Side-chain swaps in a minibinder against an aminoglycoside phosphotransferase family protein

The target was an aminoglycoside phosphotransferase family protein from Marinovum sp.

Target sequence: MPNEIVSGGQKTVRISGDRVTRSHHPWSLATRKLPSVCAEKQLDFVPKWLGRDQDRNEVFEYMDGEVGHDPLPHFFTSDATVCSAGKTLRQFHDAARDLVNDETLTWQFAAKQPAEVICHGDFAGYNCTFKDAKVVGVFDFDCAFPAPRLWDLSYVIYRFSLFLNFGEFGDEFGDVKNRLRRMYLFV

Starting binder: MDDKELIKKIENEAEALLKQDEKDPDFGGPPQVKAFQFLIYMLKELQKFSDDDDDDIREFIEKLRKFIR

The two are predicted to dock like this:
Amino acid sequence: MPNEIVSGGQKTVRISGDRVTRSHHPWSLATRKLPSVCAEKQLDFVPKWLGRDQDRNEVFEYMDGEVGHDPLPHFFTSDATVCSAGKTLRQFHDAARDLVNDETLTWQFAAKQPAEVICHGDFAGYNCTFKDAKVVGVFDFDCAFPAPRLWDLSYVIYRFSLFLNFGEFGDEFGDVKNRLRRMYLFV
Amino acid sequence: MDDKELIKKIENEAEALLKQDEKDPDFGGPPQVKAFQFLIYMLKELQKFSDDDDDDIREFIEKLRKFIR
């Protein structure tokens, strides 16, 4: 069961039943669009937009699964988690690619060049839900913006390579070959 | 292009994004800077393996070529 999240780039999130309520922002039009373009590609890991509530907040579906909060769950040591994260990121980039050129959309941040895809901008365990060590949901697109694929890839590799948790898991993941192997699984 | 050239090109792209991020006050802050620095470090380590026939390293290089085109 996800809890209200206050850190990790998020402002305020309220969870009530099967819904997640987020503040409205100038870029909310863009973040509403992401579920629809993903649904057009038959992808189901992005929360559907359910409308606005009476306080004019943005309402999204609640994504089931275990959130990858710190300290990271032990399944992060598995290949399944890394492979799943890389596949999900690639699917998201491909599904939302045409939005890069949509001049009606506003994103929180100015594009980084070359603007190839819509990057998630904060693709880390605490913004994903998992079942059986695999990503089943990705949420919090407030940091999403046009940028090179490498922008997102570098962050995902950093977060899922266990670099930040080196001492915690590092005995067998501390050498270069294991770190390179985990980077490989993202592609 | 051989594997060393490919790895160097990706390293250069990461360094260019790091410079772009450092000059842009909007987004990228310390966590994204660390992510680029981490990637650059790993790519430099990968260059050191150029004389080894490690199947995982070769597969990584091939997939990276597809990723960056």
């Amino acid at each position: 069961m996800p809890n209200e999240i206050v850190s990790g780039g998020q402002k305020t999130v309220r969870i009530s039943g099967d819904r997640v309520t987020r503040s409205h922002h100038p870029w909310s039009l863009a973040t509403r669009k992401l579920p629809s373009v993903c649904a057009e590609k038959q992808l189901d890991f992005v929360p559907k937009w359910l409308g606005r509530d009476q306080d004019r907040n943005e309402v999204f579906e609640y994504m089931d699964g275990e959130v990858g909060h710190d300290p990271l769950p032990h399944f992060f040591t598995s290949d399944a988690t890394v492979c799943s994260a890389g596949k999900t990121l690639r699917q998201f980039h491909d599904a939302a690619r045409d939005l890069v050129n949509d001049e009606t959309l506003t994103w929180q941040f100015a594009a980084k060049q070359p603007a190839e895809v819509i990057c998630h901008g904060d693709f880390a365990g605490y913004n994903c839900t998992f079942k059986d060590a695999k990503v089943v949901g990705v949420f919090d697109f407030d940091c999403a913006f046009p940028a090179p694929r490498l922008w997102d890839l570098s962050y995902v590799i950093y977060r899922f390579s266990l670099f930040l948790n080196f001492g915690e898991f590092g005995d067998e993941f501390g050498d270069v070959k294991n770190r390179l192997r985990r980077m490989y699984l993202f592609v | 292009m051989d594997d060393k050239e490919l790895i160097k090109k990706i390293e250069n792209e990461a360094e260019a994004l790091l410079k772009q991020d450092e000059k842009d006050p909007d987004f990228g802050g310390p966590p994204q800077v660390k992510a680029f620095q981490f990637l650059i470090y790993m790519l430099k380590e990968l260059q050191k393996f150029s004389d080894d026939d490690d199947d995982d390293i070769r597969e990584f290089i091939e997939k990276l070529r597809k990723f960056i085109r």

However plausible they look, all structures and binding effects described here were computed rather than measured.

1. F36→Y, in the binder's second helix, made no real difference in silico. The phenylalanine lay against target W151 and S154, and tyrosine kept both while reaching target L150, which binder L39 let go. The added hydroxyl found no hydrogen bond to the target, and the starting design remained the running best.

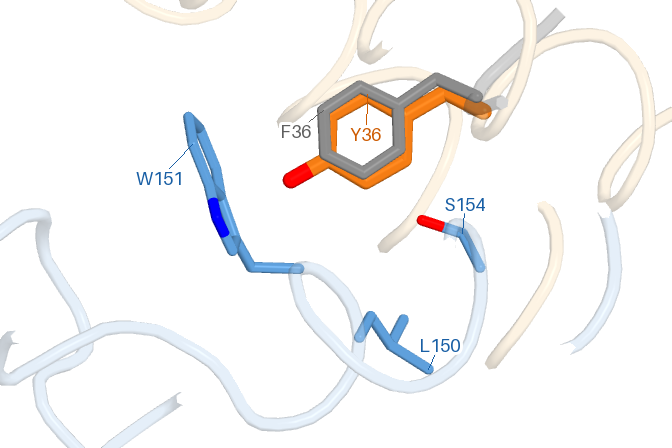
F36→Y, with the old side chain in gray, the new one in orange, and target L150, W151 and S154 in blue. These views use one predicted model apiece and draw its polar contacts as dashes; a bond that most other predictions lack is treated as absent in the text.

2. F36→L outperformed the starting design in silico and became the running best. Leucine stayed against target W151 but gave up S154, and the salt bridge from binder D24 to target K112 also went. Lost contacts hardly explain a gain; perhaps a smaller aliphatic group sat here more comfortably than either aromatic ring.

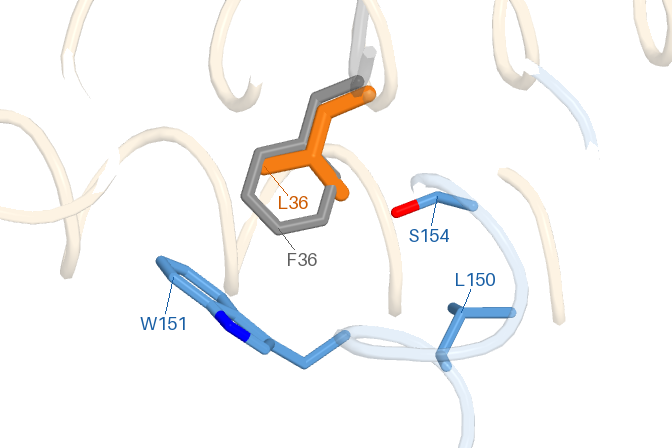
F36→L beside target L150, W151 and S154.

3. P31→E was expected to help, and was carried forward. Near the start of the second helix, proline had rested on target Y155. Glutamate kept that contact and added a hydrogen bond to target Y158, while binder Q32 gained one to target W151. Offering a tyrosine hydroxyl a partner, which proline cannot do, was a plausible source of the improvement.

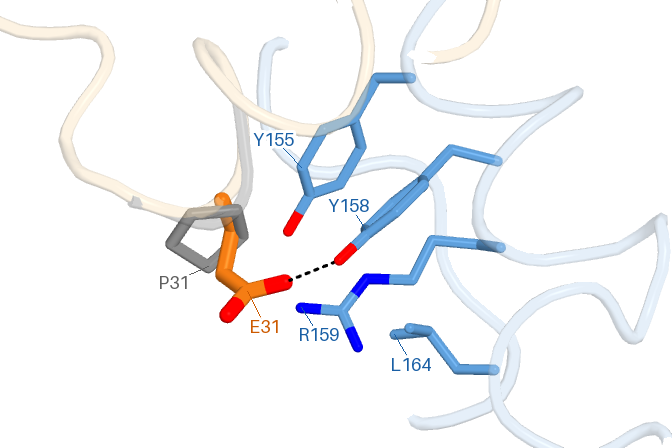
P31→E with target Y155, Y158, R159 and L164.

4. I10→T + D21→Q + M42→W came out about level with the running best in the model and was set aside. In the first helix, threonine still touched target L150, and glutamine replaced a salt bridge to target K112 with a hydrogen bond. In the second, methionine had lain along target R179, L180 and M183, whereas the stiffer tryptophan met only M183. The swaps may have been individually neutral or may have offset one another.

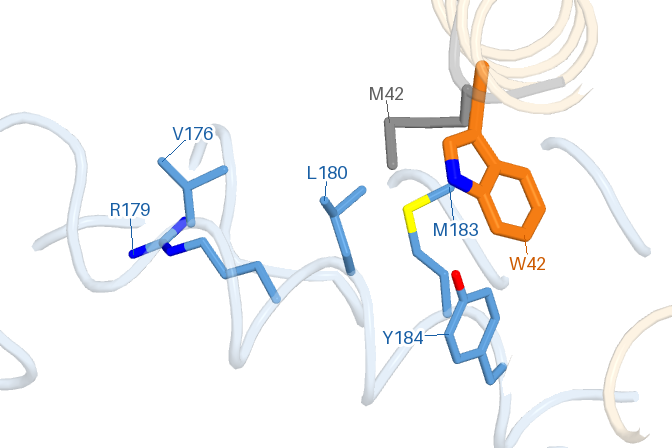
M42→W among target V176, R179, L180, M183 and Y184.

5. F38→K + L39→F + F60→L was more likely to bind, by the model, and all three swaps entered the running best. In the second helix, L39 had touched target L150 and S154; phenylalanine also reached L153, I157 and M183, filling out a hydrophobic patch. Lysine at 38 retained target Y158 and F163 but released I157 and S161. In the third helix, leucine at 60 kept target M183 and Y184 and exchanged V187 for L180. The new ring was the most tempting explanation, but no mutant isolated it.

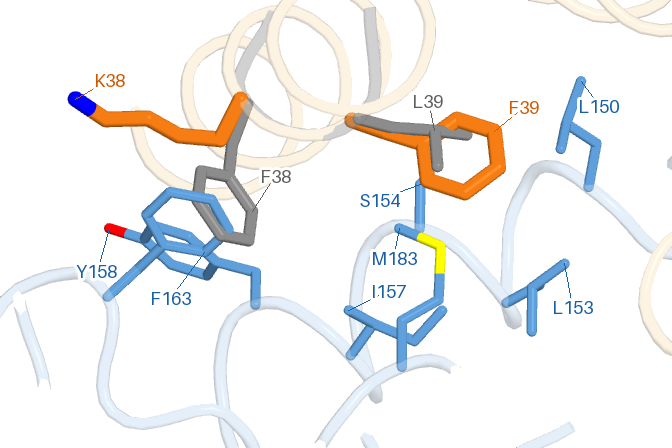
L39→F and F38→K with target L150, L153, S154, I157, Y158, F163 and M183.

6. With Y41→F, predicted binding hardly moved, so the tyrosine stayed. It had leaned from the second helix onto target F163, while phenylalanine only grazed target R179. Neither the hydroxyl nor that aromatic contact seemed to contribute much.

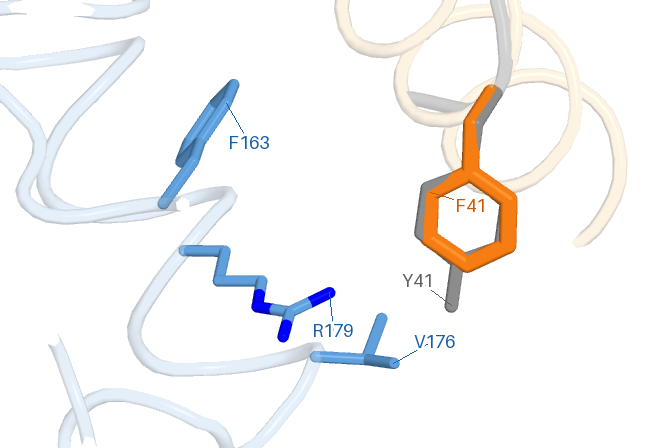
Y41→F near target F163, V176 and R179.

7. F67→W was expected neither to help nor to hurt, and was not kept. At the end of the third helix, both rings lay against target L89, R90, L153, F186 and V187. This largely hydrophobic site apparently had room for an indole but offered it nothing extra.

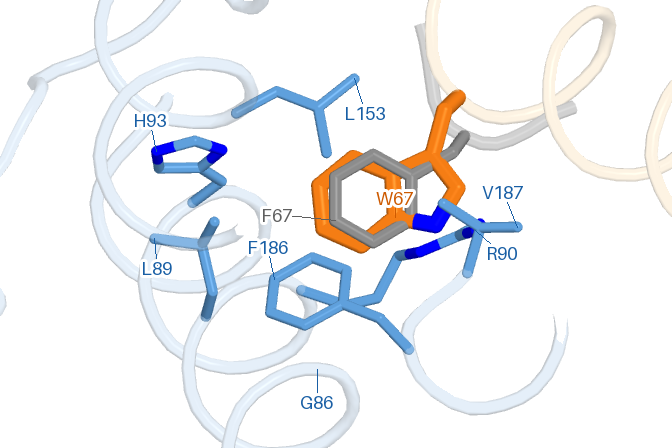
F67→W with target L89, R90, L153, F186 and V187.

8. R69→Q, at the binder's C-terminus, roughly matched the running best in silico without displacing it. A backbone hydrogen bond to target R149 dwindled to a glancing contact, and binder D21 lost its salt bridge to target K112. Both interactions looked dispensable.

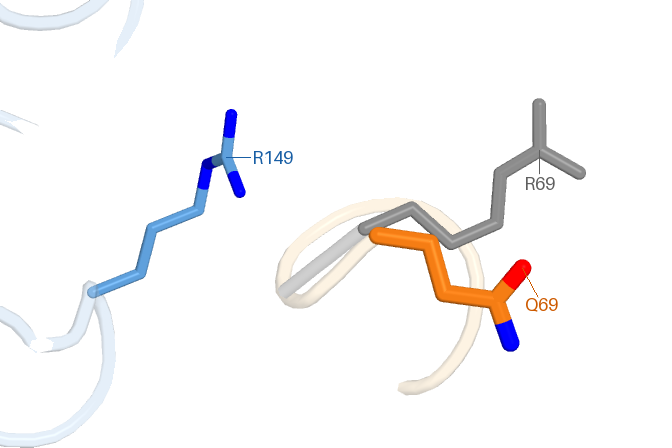
R69→Q beside target R149.

9. Q20→E + F27→Q + L64→I underperformed in silico and was dropped. From the first helix, Q20 had lain against target K112 and Q113 and hydrogen-bonded to both; glutamate held no lasting contact. Glutamine at loop position 27 kept target F109, added K112 and F145, and bonded to the backbone of A110. Isoleucine at 64 settled against target V187. Losing the Q20 contacts or the loop's aromatic ring may have outweighed these additions, but the effects could not be separated.

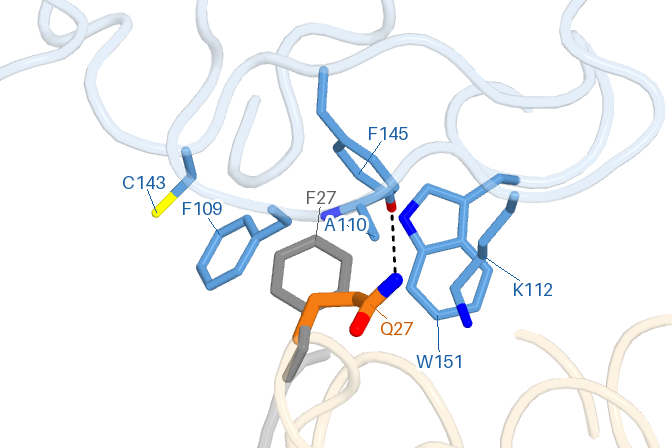
F27→Q with target F109, A110, K112, C143, F145 and W151.

10. The mutant A35→T + L46→E + F49→L was far less likely to bind, by the model, and was discarded. It could not be placed reliably on the target, leaving only the old contacts as clues. Along the second helix, A35 had nestled against target Y155 and Y158, L46 against L180, and F49 against K177 and L180. A branched threonine might have crowded the tyrosines, a carboxylate would ill suit a hydrophobic neighbor, and leucine offered less surface than the ring. Any of these could have contributed.

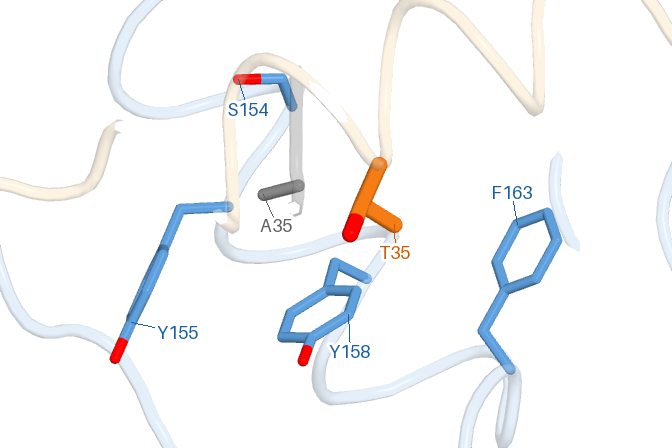
A35→T laid onto the earlier design's pose, with target S154, Y155, Y158 and F163.

11. K34→E left the prediction essentially unchanged and was not adopted. This second-helix lysine had rested on target Y158, and glutamate added a hydrogen bond to it. Binder E31 meanwhile gave up its own bond to that tyrosine, turning to target Y155 and forming a salt bridge with R159. The polar network seemed to have rearranged without net benefit.

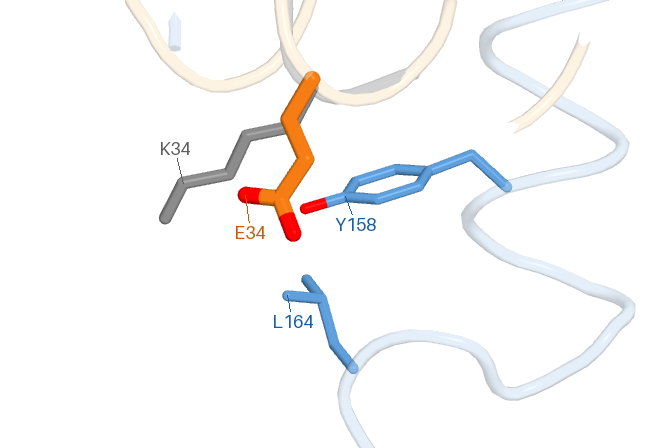
K34→E near target Y158 and L164.

12. L17→Y + F39→A + L60→E was expected to hurt badly, and the running best stood. No dependable complex emerged. Previously, binder L17 had covered target P148, L150 and W151, binder F39 had filled the patch around target L153 and I157, and binder L60 had met target L180, M183 and Y184. Enlarging the first, truncating the second and charging the third probably disrupted the hydrophobic face, though the blame could not be apportioned.

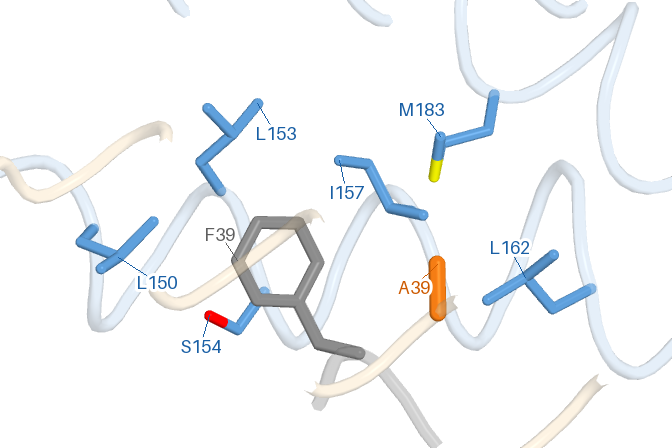
F39→A with target L150, L153, S154, I157, L162 and M183.

13. K63→R performed much like the running best in silico, and lysine was retained. From the third helix, both side chains lay along target Y184 and V187 and bonded to the Y184 backbone. Arginine made a further hydrogen bond to that tyrosine, but binder E59 lost its own, suggesting an even trade.

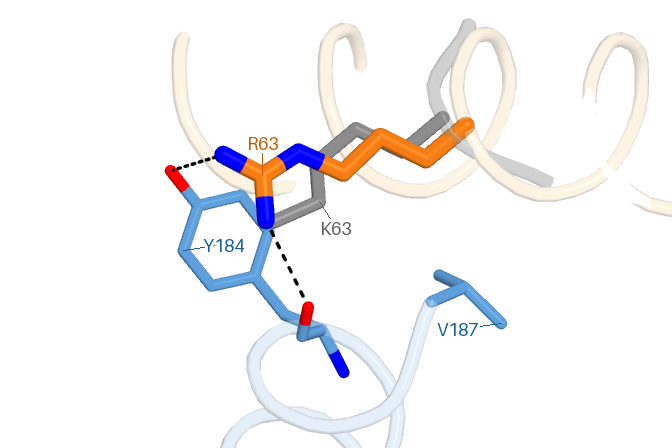
K63→R beside target Y184 and V187.

14. F39→W made the design less likely to bind, by the model, so phenylalanine stayed. Tryptophan touched the same target residues: L150, L153, S154, I157 and M183. Around it, however, binder M42 lost target M183, binder F67 lost target L89, and binder Q32 lost a hydrogen bond to target W151. The larger ring probably overfilled the site, and a new salt bridge from binder D54 to target K177 did not make up for it.

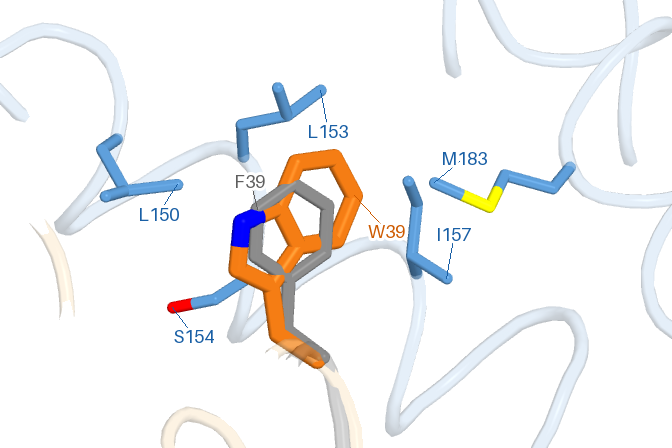
F39→W among target L150, L153, S154, I157 and M183.

15. R69→E had no appreciable predicted effect and was left behind. The backbone hydrogen bond to target R149 disappeared, and glutamate merely brushed target R97 and R149. With positive, neutral and negative side chains all faring alike, charge at this terminus appeared unimportant.

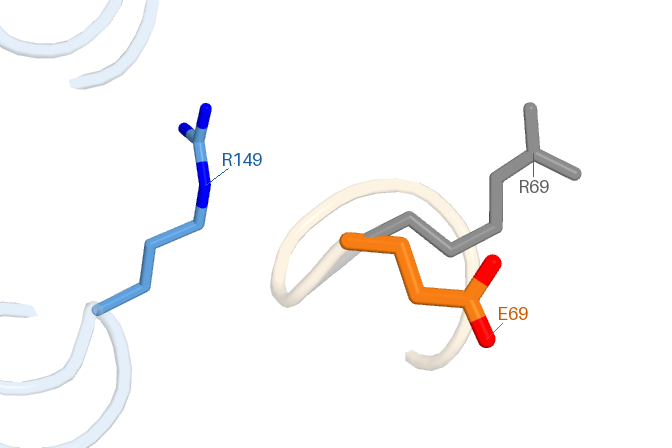
R69→E next to target R149.

16. A14→N + F27→L + A35→M underperformed by a wide margin in silico and was rejected. The model found no convincing placement for it. Binder A14 had skimmed target L150, binder F27 had met target F109, and binder A35 had sat against target Y155 and Y158. As in mutant 10, a steep decline accompanied a larger residue at 35, hinting at a tight space, although both mutants carried other swaps.

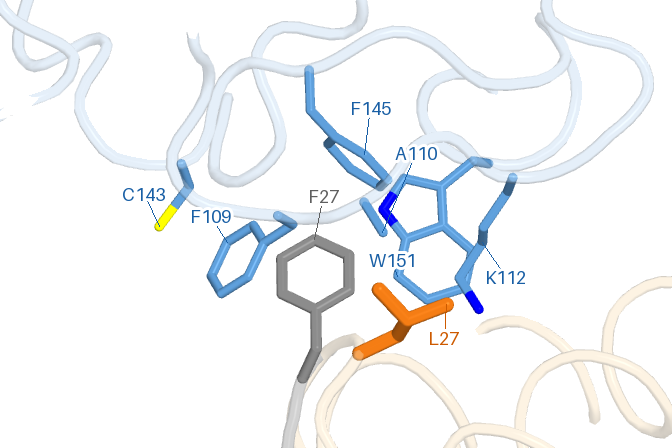
F27→L with target F109, A110, K112, C143, F145 and W151.

17. A14→L was about as likely to bind as the running best, by the model, and was not taken up. Leucine reached from the first helix onto target L150, which alanine had scarcely met. Binder F39 lost that same residue, however, and binder Q20 and Q32 each gave up a hydrogen bond, so the added bulk seemed mainly to redistribute contacts.

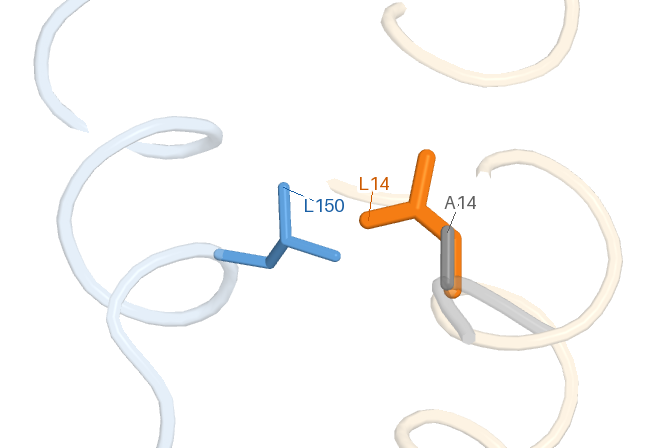
A14→L beside target L150.

The best design overall was mutant 5, which carried P31→E + F36→L + F38→K + L39→F + F60→L and far outperformed the start in silico, with a confidently modelled interface.

Final binder: MDDKELIKKIENEAEALLKQDEKDPDFGGPEQVKALQKFIYMLKELQKFSDDDDDDIRELIEKLRKFIR

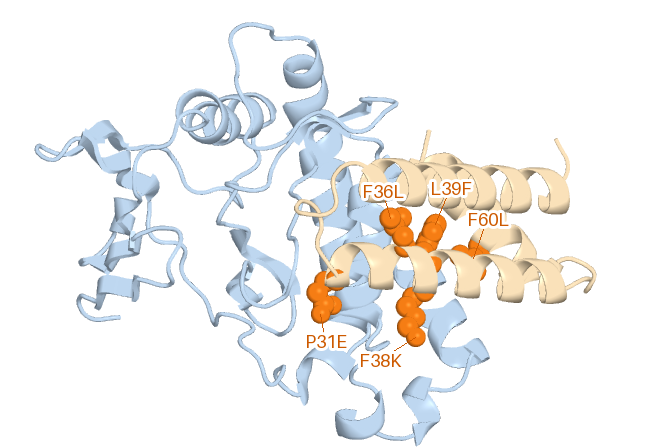
The final complex, with the target in pale blue, the binder in pale orange, and side chains that differ from the start as orange spheres.

The predictions favored a closely fitted hydrophobic face centered on the binder's second helix. Phenylalanine suited position 39, against target L150, L153, I157 and M183, and leucine was preferred to an aromatic at 36. Binder M42, L46, F49 and L60 supplied nonpolar surface around target L180, with binder L17 beside target W151 and an aromatic at binder position 67 against target L89 and F186.

Polar side chains bordered that face. Glutamate at 31, bonded to target Y158, had the clearest support. The best design also paired binder Q32 with target W151 and S154, binder Q20 with target K112 and Q113, and binder E59 and K63 with target Y184, while binder K38 lay along target Y158 and F163. The swaps tried singly at binder positions 14, 34, 41, 63, 67 and 69 brought no predicted advantage.

The model argued directly against tryptophan at 39. Less certainly, since these swaps came in groups, it favored keeping position 35 small, 27 and 49 aromatic, 17 a leucine and 20 a glutamine, and avoiding alanine at 39 or acidic side chains at 46 and 60.